Side-chain requirements of a nanobody against an archaeal RNA-binding protein

A surface that mixes hydrophobic and charged groups poses a chemical problem: a binder must cover the nonpolar side chains without stripping water from charges it cannot compensate. The site studied here, on an RNA-binding protein from a Thermoplasmata archaeon, is such a surface, and the binder is a 118-residue nanobody. All structures and binding effects described are computed estimates that await testing in the laboratory.

Target sequence: MATGPAHVLEQALHQRVSLVLKDGRTISGELLGMDEHLNLVLDHSEETTAERTRRLGRLIVRGSSITSLFAPGGMPAKAP

Starting nanobody: EVQLQASGGGLVQPGGSLRLSCAASGITVSSAQMSWYRQAPGKQREVVATILTSGSTKYQDSVEGRFTISRDMAKNTVYLQMNSLKPEDTAVYFCNALLMGGGISHYWGQGTQVTVSS

Co-folded model of the target and the binder:
């Protein structure tokens, strides 16, 4: 069947993903969890800029703040 | 207070089956992301199976096709049906709940030992 953005995220559960946020930040982390509103829990998160990588630990990323998602072994998906 | 009570472990021969149970209180299992983890001696704890609030499931590659996670809403219980057990499945198995509301809450049950040997 056809896949949607939620399907792509479900397949990435427990894998390391990279997100581009609407404020321009890139956050990577292990996708620990997600809810039906596509809010995500990341662990061992890192923020990457042109100058440095910062460790952020465990955090929630609101689905509404995501522009793009990249998962290992999968195609980039448009954020919900 | 959230409590997760895991049970159903035991000693089984290769090729055998076990069903683990995780009885929950203080939460509704359909409102949480529920997972089973396992930890073998000398190894890091690893996720084995997850059921999302939507009911969608995801399995570790090594157990897919052999293990099934499910929920019984009436008993507020999560199960792990383990078939075709192998010696490498020997581990302590842990039930986990992840709640996302107002923050991140992770809850763990006590472990239940599964031993697969002839």
């Amino acid at each position: 069947m056809a896949t949607g953005p939620a399907h792509v995220l479900e397949q990435a559960l427990h894998q390391r993903v990279s997100l581009v946020l609407k404020d321009g930040r890139t956050i990577s982390g292990e996708l620990l969890g997600m809810d039906e509103h596509l809010n995500l829990v990341l662990d061992h998160s890192e923020e990457t800029t042109a100058e440095r990588t910062r460790r952020l630990g465990r955090l929630i990323v609101r689905g509404s703040s995501i522009t793009s998602l990249f998962a290992p072994g999968g195609m980039p998906a448009k954020a919900p | 207070e959230v409590q997760l009570q895991a049970s159903g472990g035991g000693l089984v021969q290769p090729g055998g089956s076990l069903r683990l149970s995780c009885a929950a209180s203080g939460i509704t299992v359909s409102s949480a992301q529920m997972s089973w983890y396992r930890q073998a001696p000398g190894k890091q704890r690893e996720v084995v199976a997850t059921i999302l609030t939507s009911g969608s499931t995801k399995y570790q590659d090594s157990v897919e096709g052999r293990f099934t996670i499910s929920r019984d809403m009436a008993k507020n219980t999560v199960y792990l049906q383990m078939n075709s057990l192998k010696p490498e499945d020997t581990a302590v198995y842990f039930c986990n709940a992840l709640l996302m509301g107002g923050g991140i809450s992770h809850y763990w049950g006590q472990g239940t030992q599964v031993t697969v040997s002839s």

Numbering is sequential along each chain, without an antibody convention. On the target, Leu13, Leu32, Met34, Val41 and Ile60 supply nonpolar surface, Glu10, Asp35 and Glu36 are acidic, and Arg58 is basic. Each mutant is made from, and compared with, the best design so far, called the incumbent.

(1) L98T shortens a CDR3 leucine that only grazes the target's Leu32, Gly33 and Val41. The mutation is computed to be highly unfavorable, and no reliable binding mode emerges. Such light contacts hardly explain the loss, though a polar, branched threonine may suit these nonpolar surroundings poorly or disturb the loop.

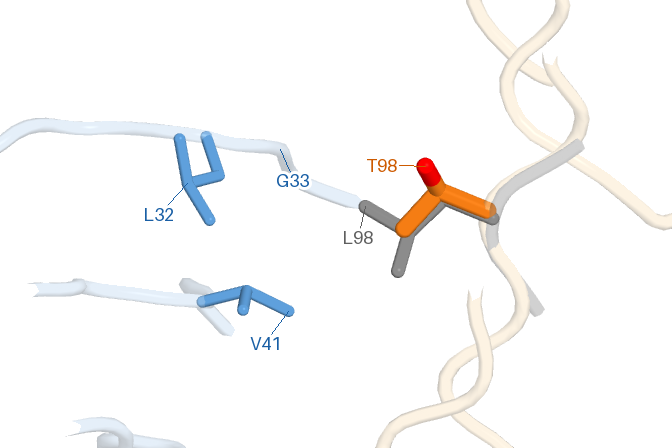
L98T beside Leu32, Gly33 and Val41, with the old side chain gray, the new one orange and target residues blue. The close-ups each come from a single predicted structure, whose polar contacts are dashed; some don't hold up in repeat predictions, and the text doesn't count them.

(2) S56P replaces a CDR2 serine that hydrogen-bonds to the target's Glu10. The mutant ranks about level with the incumbent and is not retained. Proline rests against Glu10 instead, suggesting that this hydrogen bond is dispensable.

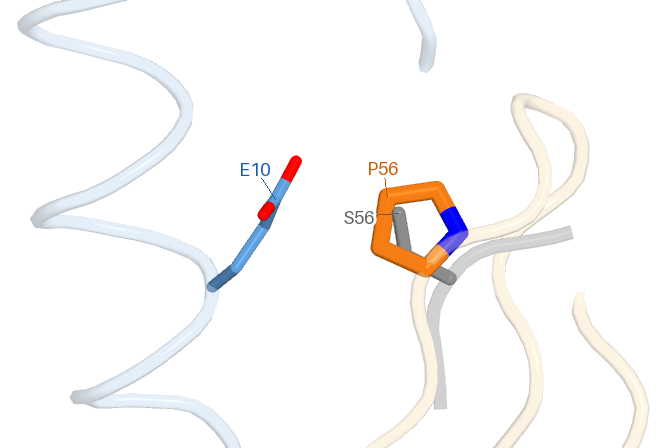
S56P with the target's Glu10.

(3) In CDR2, Leu52 lies against the target's Glu10 and Met34, and L52N substitutes a similarly sized amide. Predicted affinity is much lower. The complex cannot be modelled with confidence, probably because asparagine is a poor substitute for leucine's hydrophobic contact with methionine.

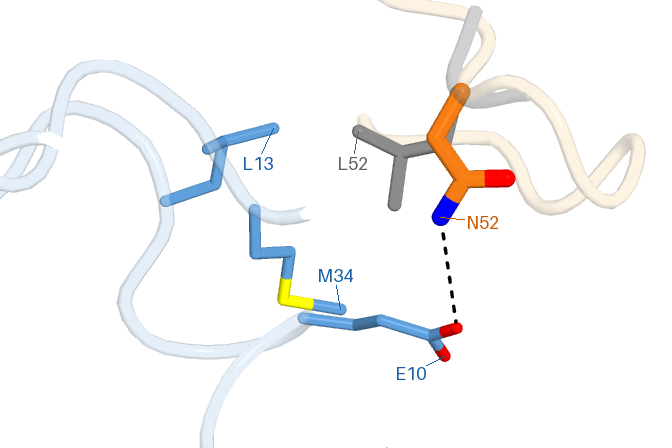
L52N among the target's Glu10, Leu13 and Met34.

(4) K58D reverses the charge of a CDR2 lysine that contacts the target's Gln11 and Leu13 and hydrogen-bonds to the Leu13 backbone. This mutant is far inferior by the score, and its placement is uncertain. Aspartate lacks lysine's reach and hydrogen-bond donor, and may also be repelled by the target's Glu10.

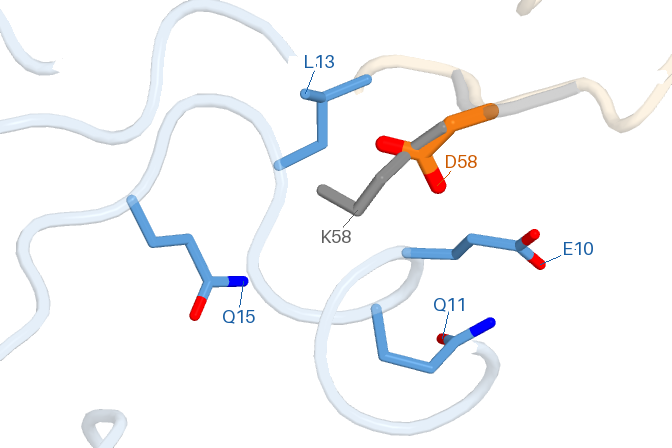
K58D, laid onto the earlier design's pose, near Glu10, Gln11, Leu13 and Gln15 of the target.

(5) Ser54 in CDR2 makes only marginal contact with the target's Glu10, and S54E gives it a carboxylate. The mutant ranks far lower and has no dependable binding geometry. Repulsion between neighboring acids is the likely cause.

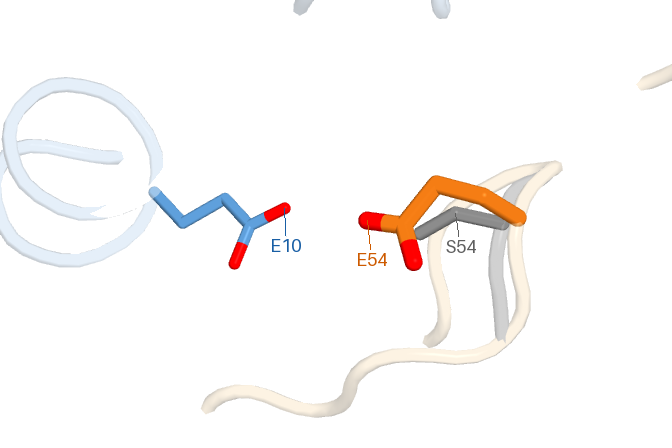
S54E, superposed on the earlier design's pose, with the target's Glu10.

(6) K58S puts a small, neutral residue in place of the lysine that reaches the target's Gln11 and Leu13. Predicted affinity is lower, and the binding mode is again unresolved. The penalty is milder than with aspartate, which suggests that losing lysine's contacts is costly and that negative charge adds to the cost.

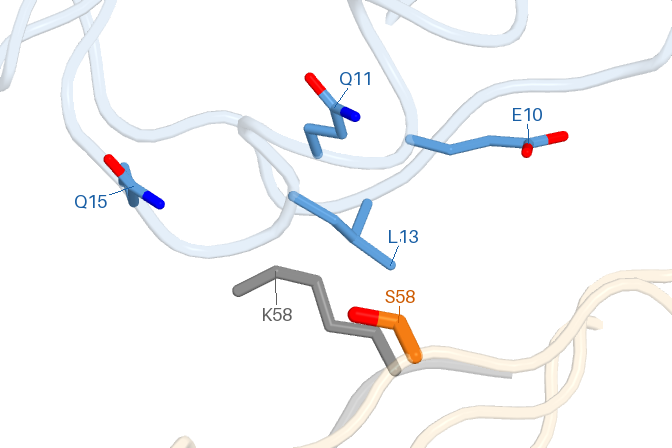
K58S with the target's Glu10, Gln11, Leu13 and Gln15.

(7) S54D places a shorter acid where serine brushes the target's Glu10. It is computed to be strongly unfavorable, with no trustworthy complex. The similar result for both acids points to their charge rather than their length.

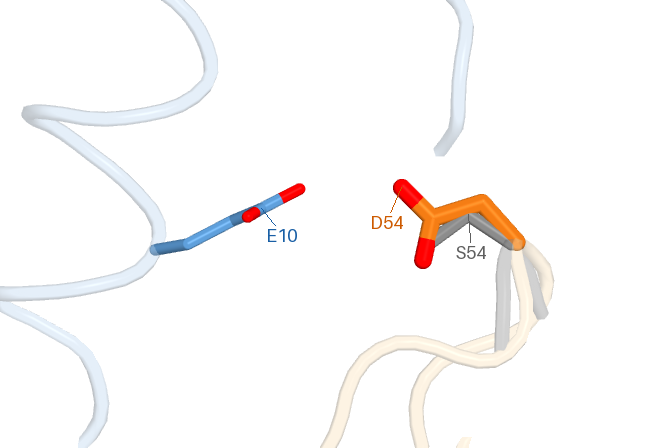
S54D, overlaid on the earlier design's pose, beside the target's Glu10.

(8) Gln33 in CDR1 hydrogen-bonds to the target backbone at Leu32 and Met34, and Q33M exchanges its amide for a thioether. The mutant ranks much lower. No convincing orientation is found, presumably because methionine leaves those backbone groups without a partner.

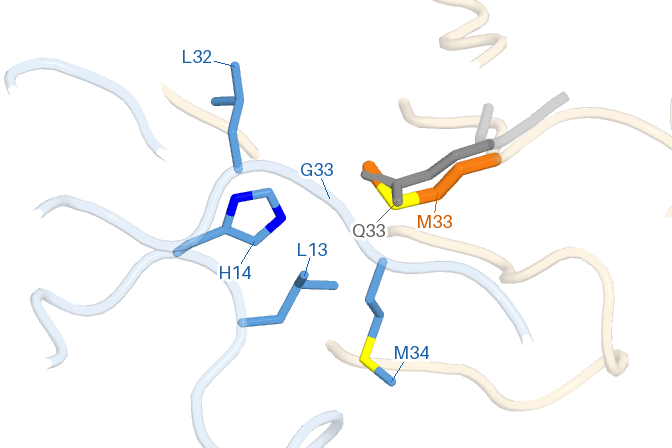
Q33M near the target's Leu13, His14, Leu32, Gly33 and Met34.

(9) M100E charges a CDR3 residue that nestles among the target's Met34, Asp35, Asn39, Leu40 and Val41. Predicted affinity is far lower, and the model does not settle on a credible interface. Burying a carboxylate in this partly hydrophobic patch, close to Asp35, is probably expensive.

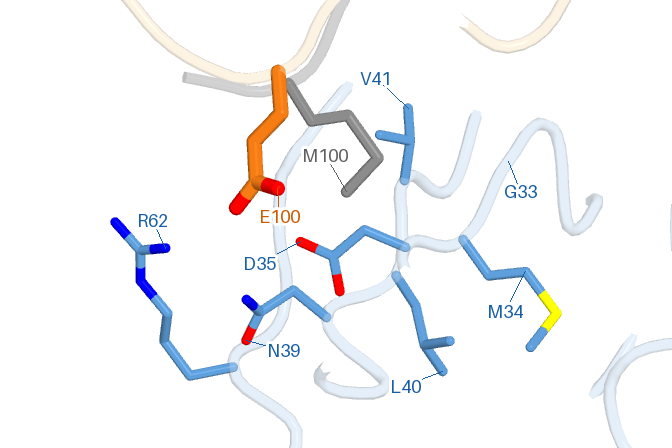
M100E, laid onto the earlier design's pose, with target residues including Met34, Asp35, Asn39, Leu40 and Val41.

(10) S54Y installs an aromatic ring in place of the serine that skims the target's Glu10. The mutant is superior by the score and becomes the incumbent. Tyr54 hydrogen-bonds to Glu10 and lies against Glu10, Asp35 and Glu36, while the binder's Leu98 gains firmer contact with the target's Leu32. A large, neutral donor seems able to cover this acidic patch without repulsion.

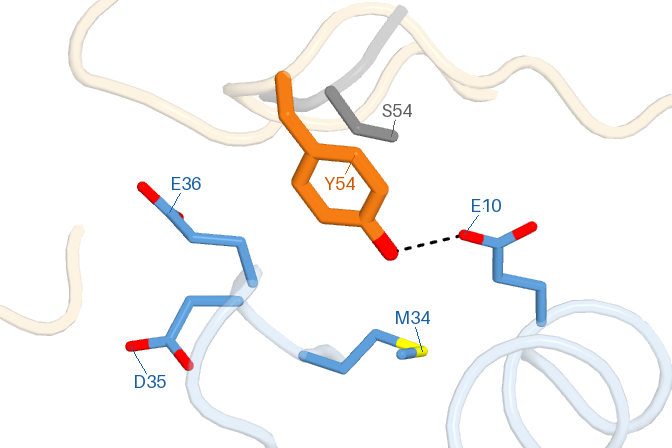
S54Y with the target's Glu10, Met34, Asp35 and Glu36.

(11) In the Tyr54 design, Leu98 sits against the target's Leu32 and Val41, and L98P converts it to proline. The change is computed to be very unfavorable and yields no reliable complex. Like threonine, proline lacks leucine's nonpolar reach, and it may also distort CDR3.

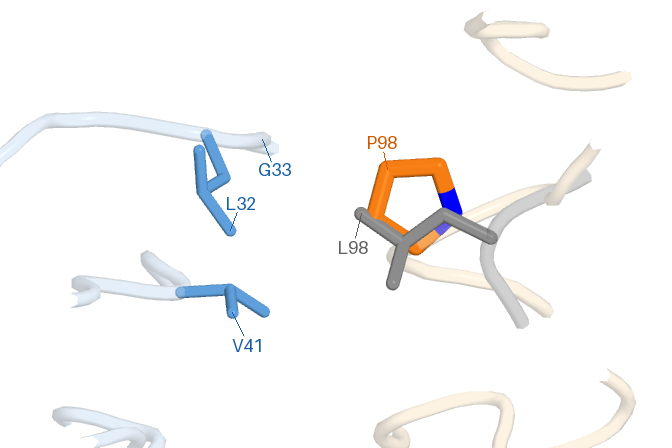
L98P beside the target's Leu32, Gly33 and Val41.

(12) K58I offers a purely hydrophobic alternative to the lysine that touches the target's Gln11 and bonds to the Leu13 backbone. It ranks lower. Isoleucine still contacts Leu13 but loses Gln11 and the hydrogen bond, so all three substitutions are consistent with a need for a long donor.

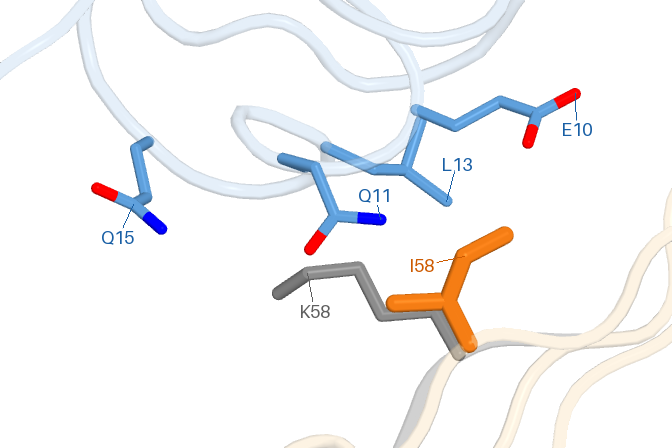
K58I near the target's Glu10, Gln11, Leu13 and Gln15.

(13) I104V trims one carbon from a CDR3 residue that covers the target's Val41, Arg58, Leu59 and Ile60. Predicted affinity is essentially unchanged, and the incumbent stays. Valine keeps all these partners except Leu59, and the binder's Leu98 loses its packing on Leu32. The remaining contacts apparently suffice.

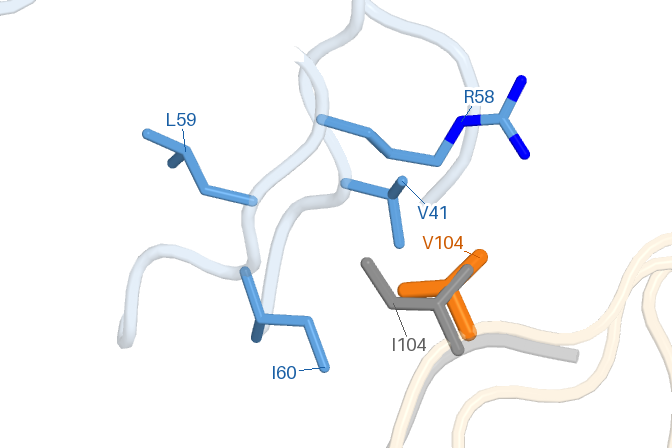
I104V with the target's Val41, Arg58, Leu59 and Ile60.

(14) Y54H puts a smaller ring in place of the tyrosine that spans the target's Glu10, Asp35 and Glu36. The mutant is inferior by the score. Histidine keeps a hydrogen bond to Glu10 but gives up the packing, and the binder's His106 loses contact with the target's Leu32. Tyrosine's advantage therefore seems to involve coverage as well as hydrogen bonding.

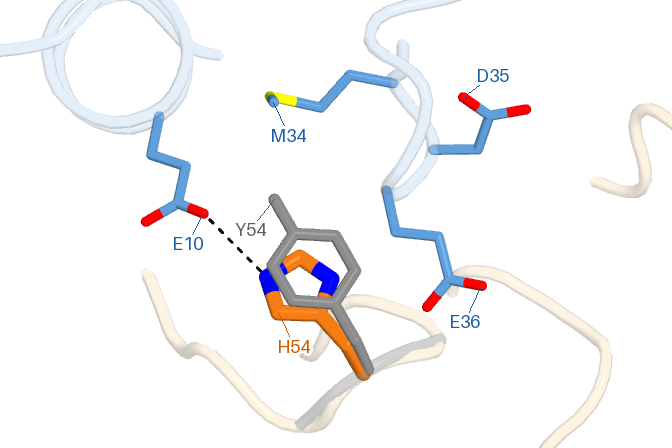
Y54H among the target's Glu10, Met34, Asp35 and Glu36.

(15) Thr50 in CDR2 touches the target's Leu13 and hydrogen-bonds to His14, and T50K makes it long and cationic. The mutant ranks far lower, with no well-defined binding mode. Lysine probably crowds a space that fits threonine.

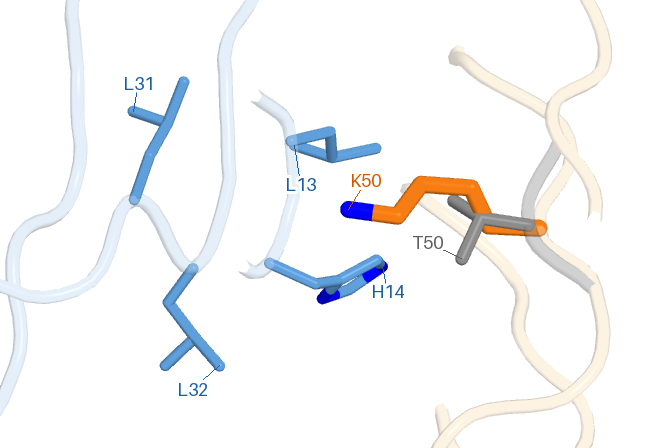
T50K, superposed on the earlier design's pose, with the target's Leu13, His14, Leu31 and Leu32.

(16) H106E introduces an acid in CDR3, where histidine rests on the target's Leu32 and hydrogen-bonds to Arg58. Predicted affinity is higher, and this mutant, which keeps Tyr54, becomes the incumbent. Glu106 forms a salt bridge with Arg58, a charge pairing that apparently outweighs the lost Leu32 contact.

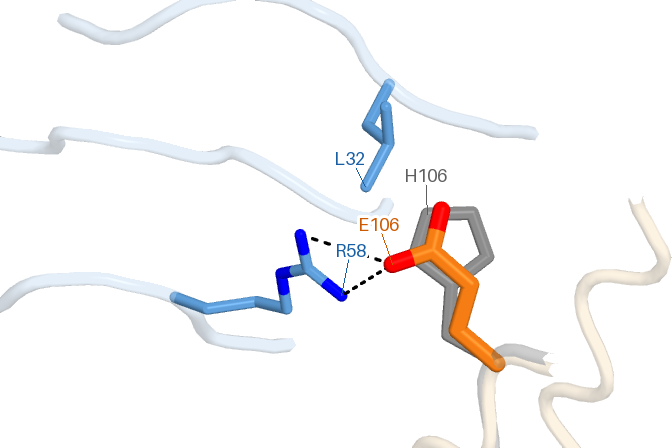
H106E with the target's Leu32 and Arg58.

(17) S56A removes the hydroxyl through which the binder's Ser56 bonds to the target's Glu10. The effect is computed to be about neutral, and serine is kept. Alanine simply touches Glu10, as proline does, again implying that the hydrogen bond contributes little.

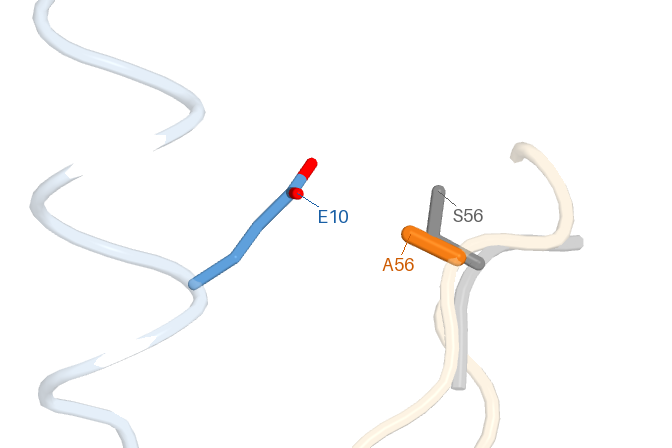
S56A beside the target's Glu10.

The best design overall carries S54Y and H106E. It ranks far higher than the starting nanobody, and its interface is predicted with confidence.

Final nanobody: EVQLQASGGGLVQPGGSLRLSCAASGITVSSAQMSWYRQAPGKQREVVATILTYGSTKYQDSVEGRFTISRDMAKNTVYLQMNSLKPEDTAVYFCNALLMGGGISEYWGQGTQVTVSS

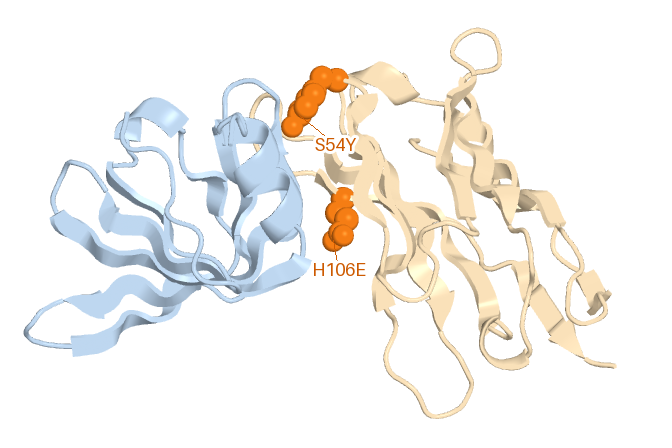
The final complex, with the target pale blue, the binder pale orange and the side chains that differ from the start as orange spheres.

Against this target, the predictions favor a hydrophobic core held by well-matched polar groups. The binder's Leu52, Leu98 and Met100 provide nonpolar contact with the target's Met34, Leu32 and Val41, and position 104 accepts isoleucine or valine. The binder's amide at 33 and long donor at 58 satisfy the target backbone, while a compact threonine at 50 pairs with the target's His14. Binder position 54 prefers a large, neutral aromatic donor over the target's Glu10, Asp35 and Glu36, and position 106 prefers an acid facing the target's Arg58. Position 56 tolerates serine, alanine or proline. The changes to avoid in the binder are acids at 54, 58 or 100, polar replacements at 52 or 98, proline at 98, a long cation at 50, and loss of the hydrogen-bonding groups at 33 and 58.